# Single-residue edits to a minibinder against the ascorbate-specific PTS system EIIA component

The target was the bacterial ascorbate-specific PTS system EIIA component.

Target sequence: MSGIISYLKENKTVLLQQQAASWQDAVKLGTDMLVEKGDIEPSYFESIIEKSREMGLYFILGPGMAMPHARPEDGVNSNSFALVTLKDPINFGDADNDPIDLLVTFAVKDAKFQNEVAIVQIVTLLDEEDLVERLRKATKWSDIESILNDLEGLIENE

Starting binder sequence: MELLMRALIGGGPPRLSPKNYRRFARRVEELAADPDLTPEEVAAEAQEFQEELLREDEEEARRRR

A model of the two together, with the target as the first chain:
Amino acid sequence: MSGIISYLKENKTVLLQQQAASWQDAVKLGTDMLVEKGDIEPSYFESIIEKSREMGLYFILGPGMAMPHARPEDGVNSNSFALVTLKDPINFGDADNDPIDLLVTFAVKDAKFQNEVAIVQIVTLLDEEDLVERLRKATKWSDIESILNDLEGLIENE
Amino acid sequence: MELLMRALIGGGPPRLSPKNYRRFARRVEELAADPDLTPEEVAAEAQEFQEELLREDEEEARRRR
């Protein structure tokens, strides 16, 4: 199985109930895990910041939820995903959706995989109120594994 | 569907010109409003249009060199 479920189960790139002083620090929590795995270059994070300055916070999806990402050519070595939840939600500067406490980072090697696989899977997760509530309350890996198993069932039925 | 629309629009801009980004966003909104399309169909159609717009931008850039 390709995509967010298999990557997270294998790599456990998950940081739960974190604290961050700024939205940039919150985003960096996710990208640093992927840099450590060798799946992205440090420049990927810088690209997210730069694009946000040019376009605004393009990766804010809805109340409390963000999906940090940049382009495949911005230093992606392998398709990769990270999950970060914040104990204390922080303001990114999006009045309709602040404060943010749930960040799903992706880095993918091509736009087709991005649009047809990665985004669809992430949205399937984030559109499920039960799964989002469980994500926000999660404190340990077994909580995440249970959520990922349920997500796998939803994806296979679709 | 609104979440998918937002995610696709946010995912599309890195290489598109401002003009073509607006066209892409409008197209995704139209696809998301179509009751006959599944999320997977919306994503596939958006991807196809994004590729078309990227080709337009690359061709335009080439002509200006």

All structures, and every verdict on whether an edit strengthened, weakened or maintained binding, were computed rather than measured.

## A44K

The first edit placed a lysine in helix 3 of the binder, where A44 only grazed target E116. Predicted affinity was essentially unchanged, and the starting design remained the template, the best design so far and the basis for the next variant. K44 also made only marginal contact with E116, so the opposite charges apparently formed no useful pair.

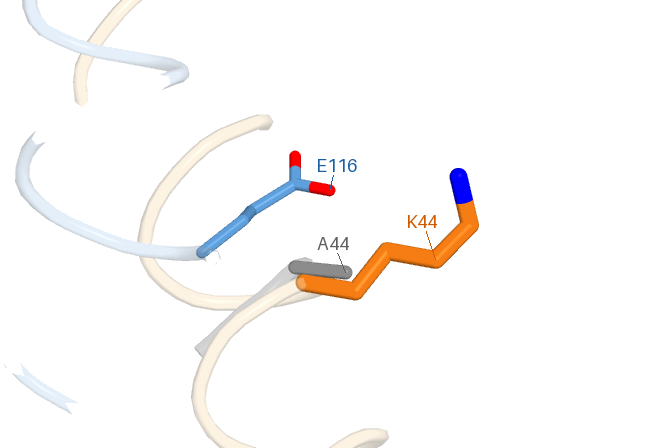
A44K beside target E116, with the old side chain in gray, the new one in orange and the target in blue. Only one of the repeated predictions is pictured each time, with dashes for its possible hydrogen bonds; a bond that most other predictions lack is treated as absent in the text.

## P14I

Binder P14, which lay in helix 1 against target R71, was changed to isoleucine. The edit was predicted to be harmless but offered no gain and was not kept. I14 reached target Y58 and A70 as well as R71, while binder R6 added packing with target L61 and a hydrogen bond to the I60 backbone. The extra contacts did not translate into better predicted binding.

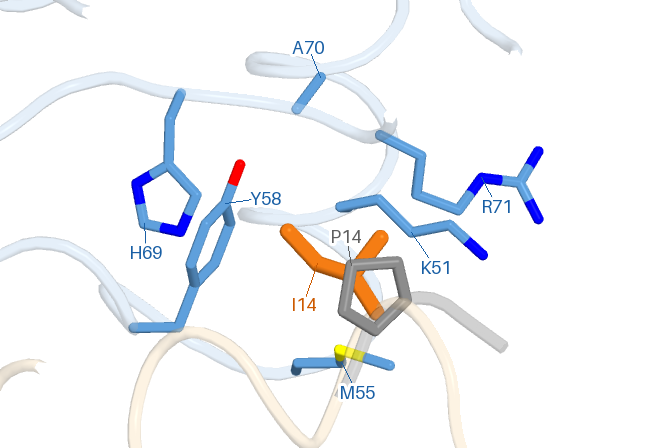
P14I with target residues including Y58, A70 and R71.

## P14A

Alanine was next substituted for the same proline beside target R71. This variant scored level with the template, which was retained. A14 still rested against R71, suggesting that this contact did not require the proline ring.

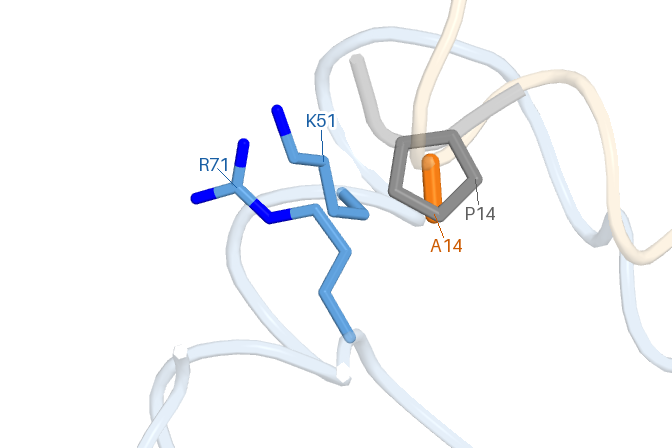
P14A with target K51 and R71.

## Q47V

In helix 3, binder Q47 lay against target K112 and E116 and hydrogen-bonded to N115. When it was replaced with valine, predicted affinity fell, and the edit was dropped. The variant could not be placed reliably on the target. Valine has no polar side-chain group, so loss of the bond to N115 was a plausible cause.

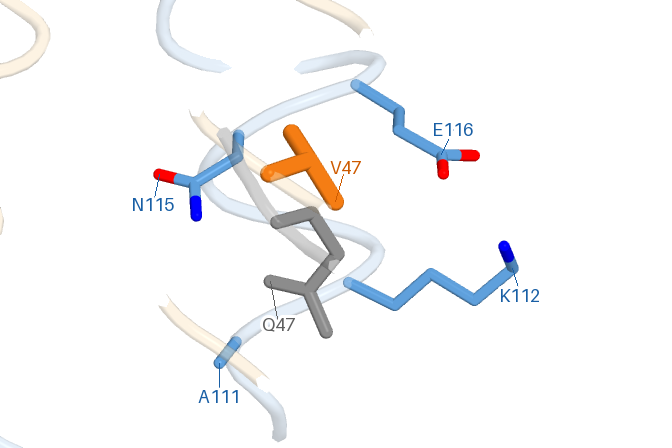
Q47V with target A111, K112, N115 and E116.

## Y21E

Y21E exchanged an aromatic ring in binder helix 2, in slight contact with target M55, for an acidic side chain. The edit was predicted to be tolerated, without displacing the template. E21 made no consistent contact with the target, which implied that the tyrosine had contributed little.

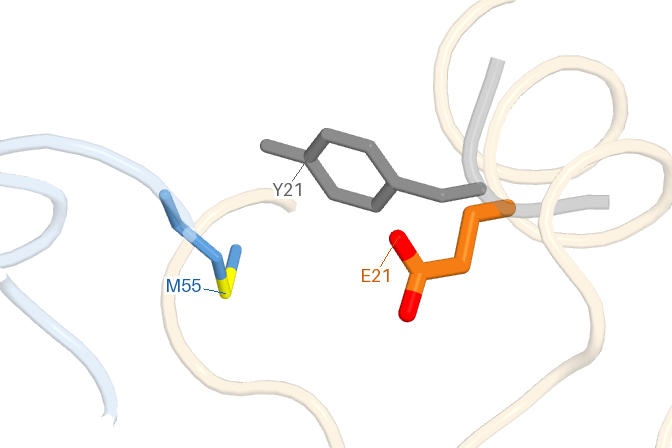
Y21E with target M55.

## L8K

Binder L8, in helix 1, packed against target N115 and I119 and was changed to lysine. The result was a far poorer predicted binder and was discarded. No dependable model of the complex emerged. The likely cost was that of holding a charged group, partly stripped of water, against the hydrophobic I119.

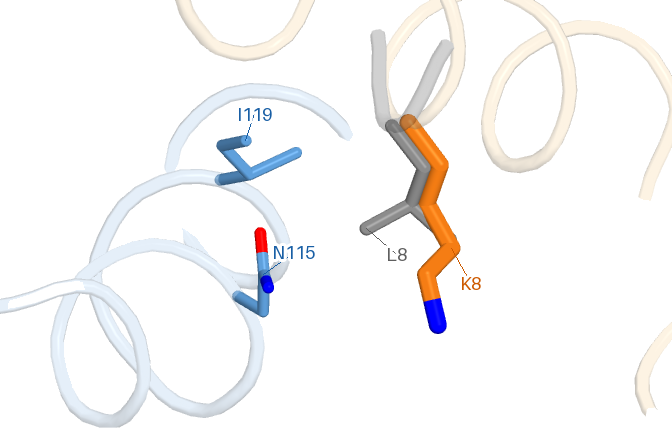
L8K with target N115 and I119.

## Q47I

Isoleucine was tried in place of binder Q47, the neighbor of target K112, N115 and E116. The variant scored below the template and was not carried forward. Its binding mode was uncertain, but the similarity to valine suggested that extra hydrophobic bulk could not replace the hydrogen bond to N115.

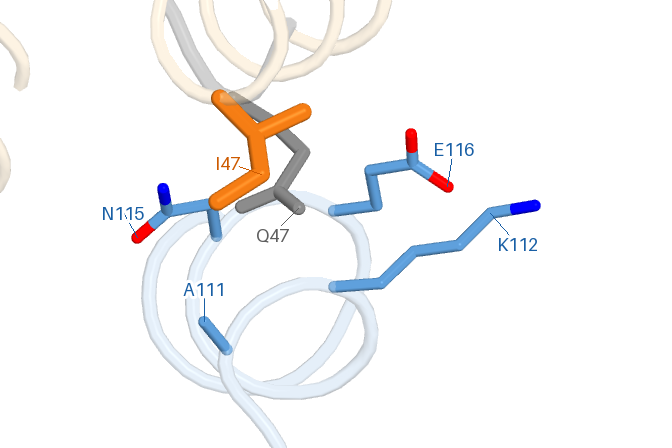
Q47I with target A111, K112, N115 and E116.

## R6K

R6, in binder helix 1, donated a hydrogen bond to the backbone of target L61. Changing it to lysine left predicted affinity about the same, and the template stood. K6 kept the bond and also leaned against L61, so either long, basic side chain seemed able to serve as the donor.

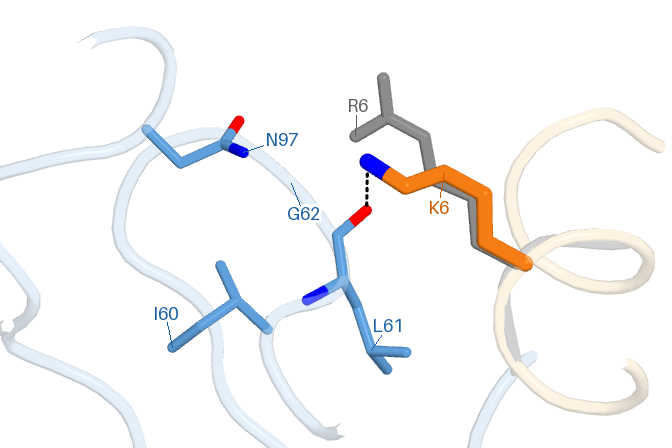
R6K with target I60, L61, G62 and N97.

## Q47R

Q47R put a longer, positively charged side chain where the binder's glutamine bonded to target N115, between K112 and E116. The edit was predicted to be harmful and was rejected. No reliable pose was obtained. Arginine can donate hydrogen bonds, but it may have been too long for the site or repelled by K112.

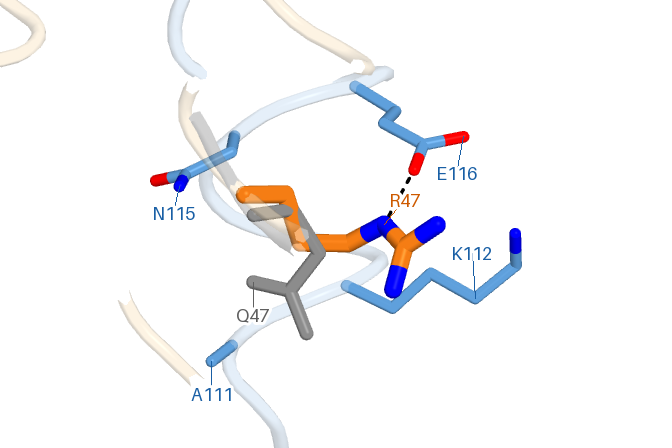
Q47R with target A111, K112, N115 and E116.

## Q47N

Q47N kept the binder's amide group facing target K112, N115 and E116 but shortened the side chain by one methylene. Predicted affinity rose sharply, and this variant became the template.

N47 packed against all three target residues and hydrogen-bonded to N115, E116 and the backbone of K112. In helix 1, binder P13, P14 and R15 gained contacts with target Y58, A70 and P72, respectively. The shorter amide probably matched the spacing of these polar partners better and may have let the whole binder settle closer.

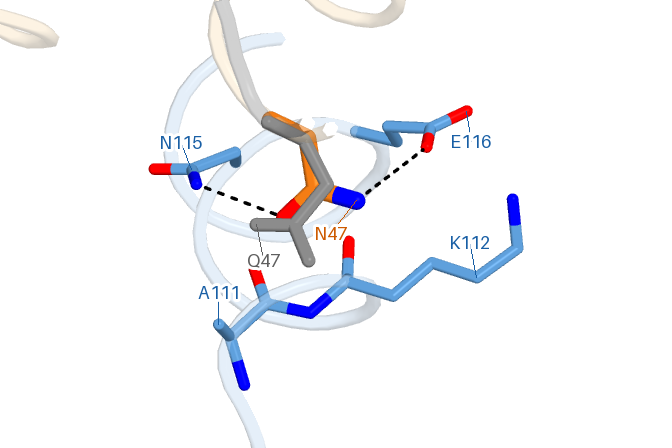
Q47N with target A111, K112, N115 and E116.

## A7I

On the new template, binder A7 in helix 1 lightly touched a hydrophobic patch formed by target L61, M67, I119 and V123. Replacing it with isoleucine was predicted to be severely damaging, so alanine stayed. The variant had no well-defined position on the target. Although isoleucine matched the patch chemically, there was probably no room for its branched side chain.

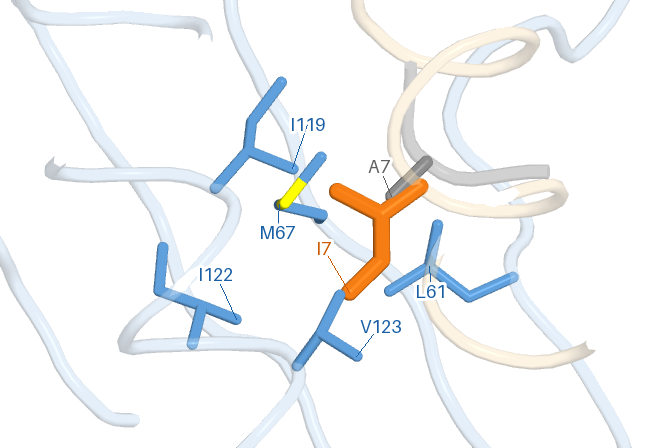
A7I, overlaid on the template's pose, with target L61, M67, I119, I122 and V123.

## G11Y

Tyrosine was introduced at binder G11, a helix 1 residue that skimmed target H69 and Q114. The variant scored far below the template and was set aside.

Y11 packed against target K51, H69, A70 and R71, and binder A7 and E40 gained contacts with target I119 and V120. However, the backbone hydrogen bond from binder G10 to target H69 disappeared, as did the packing of binder L4 on target V123 and binder P13 on target Y58. The ring appeared to make its contacts by pushing helix 1 out of place.

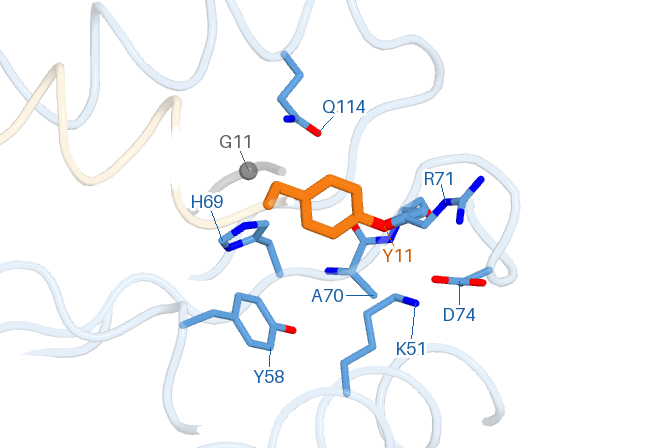
G11Y with target residues including K51, H69, A70, R71 and Q114.

## A7W

A7W placed tryptophan where the binder's alanine bordered target L61, M67, I119 and V123. Predicted affinity fell steeply, and the template was unchanged. As with isoleucine, no trustworthy pose was found, supporting the inference that alanine's light contacts reflected a tight space rather than an unfilled pocket.

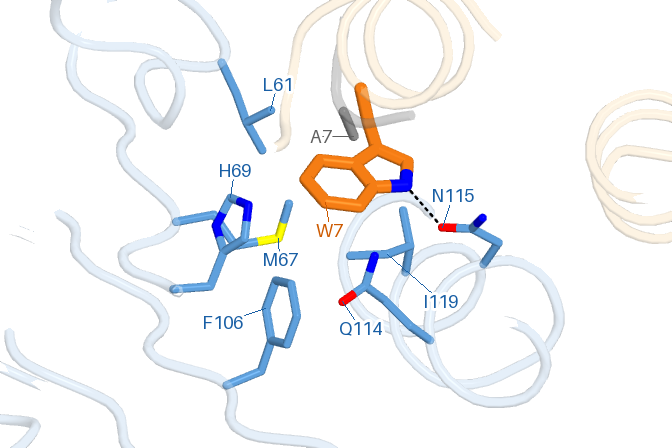
A7W with target residues including L61, M67, F106 and I119.

## P14E

Binder P14, which in this template touched target K51, Y58, A70 and R71, was changed to glutamate. The variant was a poorer predicted binder and was not kept. E14 lay against target K51, M55 and R71 but formed no salt bridge. It no longer reached Y58 or A70, and binder P13 also lost Y58. Since alanine and isoleucine had been tolerated, albeit on the earlier template, the charge may have disturbed the nonpolar packing around Y58.

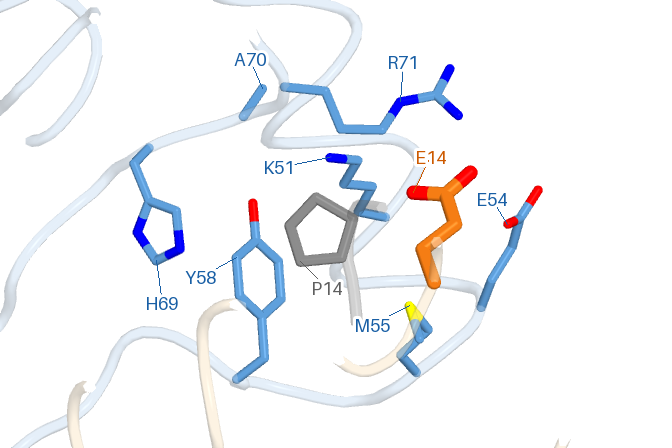
P14E with target residues including K51, M55, Y58, A70 and R71.

## R15Y

R15, in binder helix 1, rested against target P72 and A111 and was replaced with tyrosine. The edit was predicted to be advantageous and joined Q47N in the template. Y15 kept both contacts and added target R71, while the backbone of binder G11 regained a hydrogen bond to target Q114 seen in the starting design. An aromatic ring probably suited the nonpolar proline and alanine better than a flexible, charged chain did.

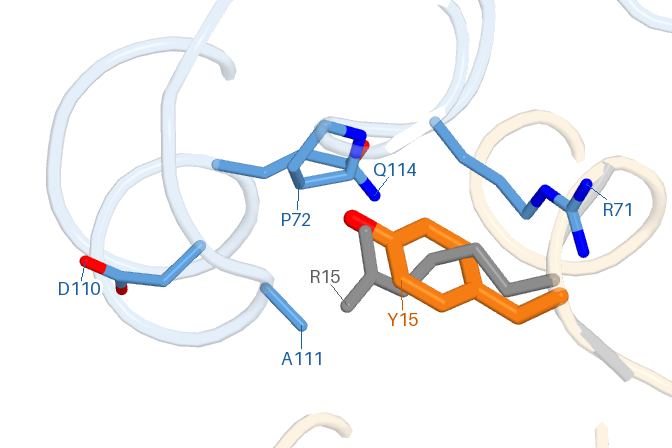
R15Y with target R71, P72, D110, A111 and Q114.

## P13A

Alanine replaced binder P13, a helix 1 residue in contact with target M55 and Y58. This variant scored above the template and took its place. A13 retained only Y58, but the neighboring binder residue P14 gained a contact with target H69. The contacts alone did not clearly explain the gain; removing one of two consecutive prolines may have eased backbone strain.

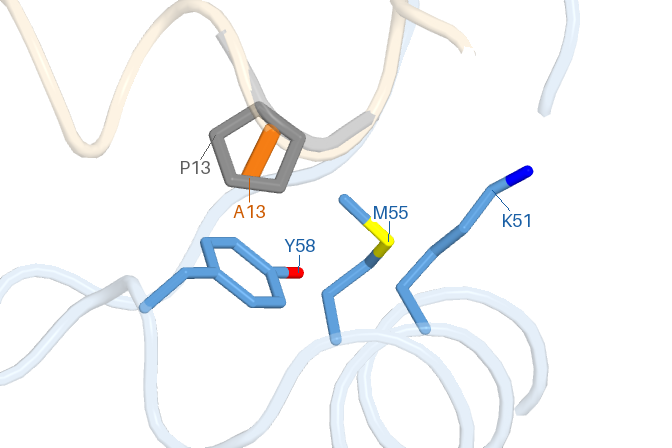
P13A with target K51, M55 and Y58.

## L8T

L8T substituted a small, uncharged polar residue for the binder's leucine against target N115 and I119. Predicted affinity held steady, and leucine was retained. T8 only brushed I119, so much of the leucine's packing seemed dispensable. The earlier result with lysine was therefore more likely due to its charge or length than to lost contacts.

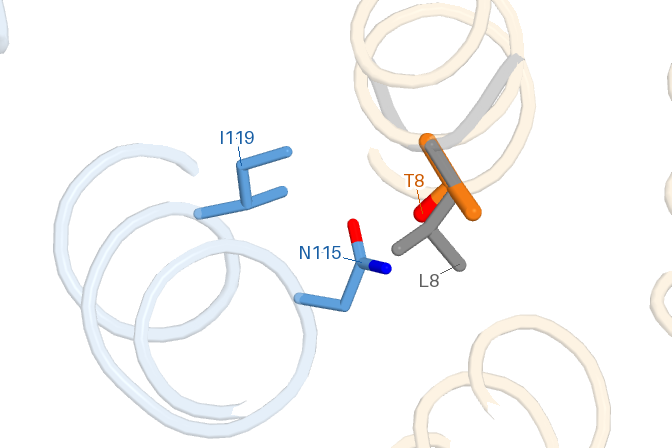
L8T with target N115 and I119.

## Final design

The best design combined Q47N, R15Y and P13A. It was a far better predicted binder than the starting design, and its interface was modelled with confidence.

Final binder sequence: MELLMRALIGGGAPYLSPKNYRRFARRVEELAADPDLTPEEVAAEANEFQEELLREDEEEARRRR

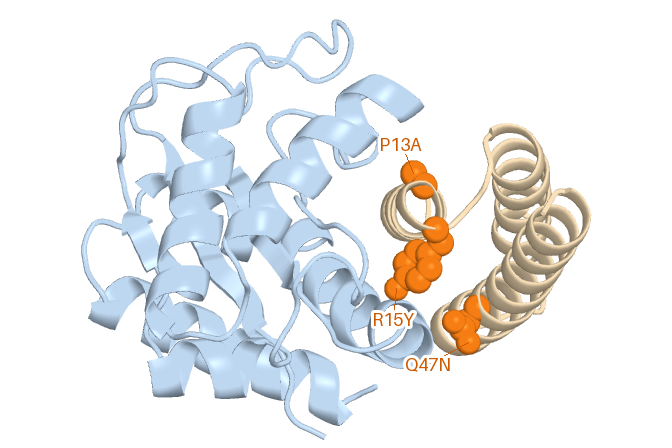
The final complex, with the target in pale blue, the binder in pale orange and the side chains changed by P13A, R15Y and Q47N as orange spheres.

## What the predictions favored

In binder helix 3, the predictions favored a short, neutral amide at position 47, facing target K112, N115 and E116. Valine, isoleucine and arginine were all predicted to be harmful there.

In helix 1, they favored small residues at positions 7 and 11, alanine over proline at 13 beside target Y58, and tyrosine at 15 against target R71, P72 and A111. Position 6 accepted either arginine or lysine as a donor to the target's L61 backbone, while positions 8 and 14 accepted the uncharged residues tried. Positions 21 and 44, in the other helices, appeared to matter little.

Other parts of the modelled interface were never edited, so their importance was untested. Binder L3 covered target L61, M65, V123, L126 and D127, L4 adjoined target V123, and G10 and Q50 hydrogen-bonded to target H69 and N115. Binder E40 remained near the like charge of target E158.

Overall, the predictions favored a closely seated helix 1 with its backbone hydrogen bonds to target H69 and Q114 intact. They argued against bulk at binder positions 7 and 11, lysine at 8 and glutamate at 14, even where the new side chain made contacts of its own.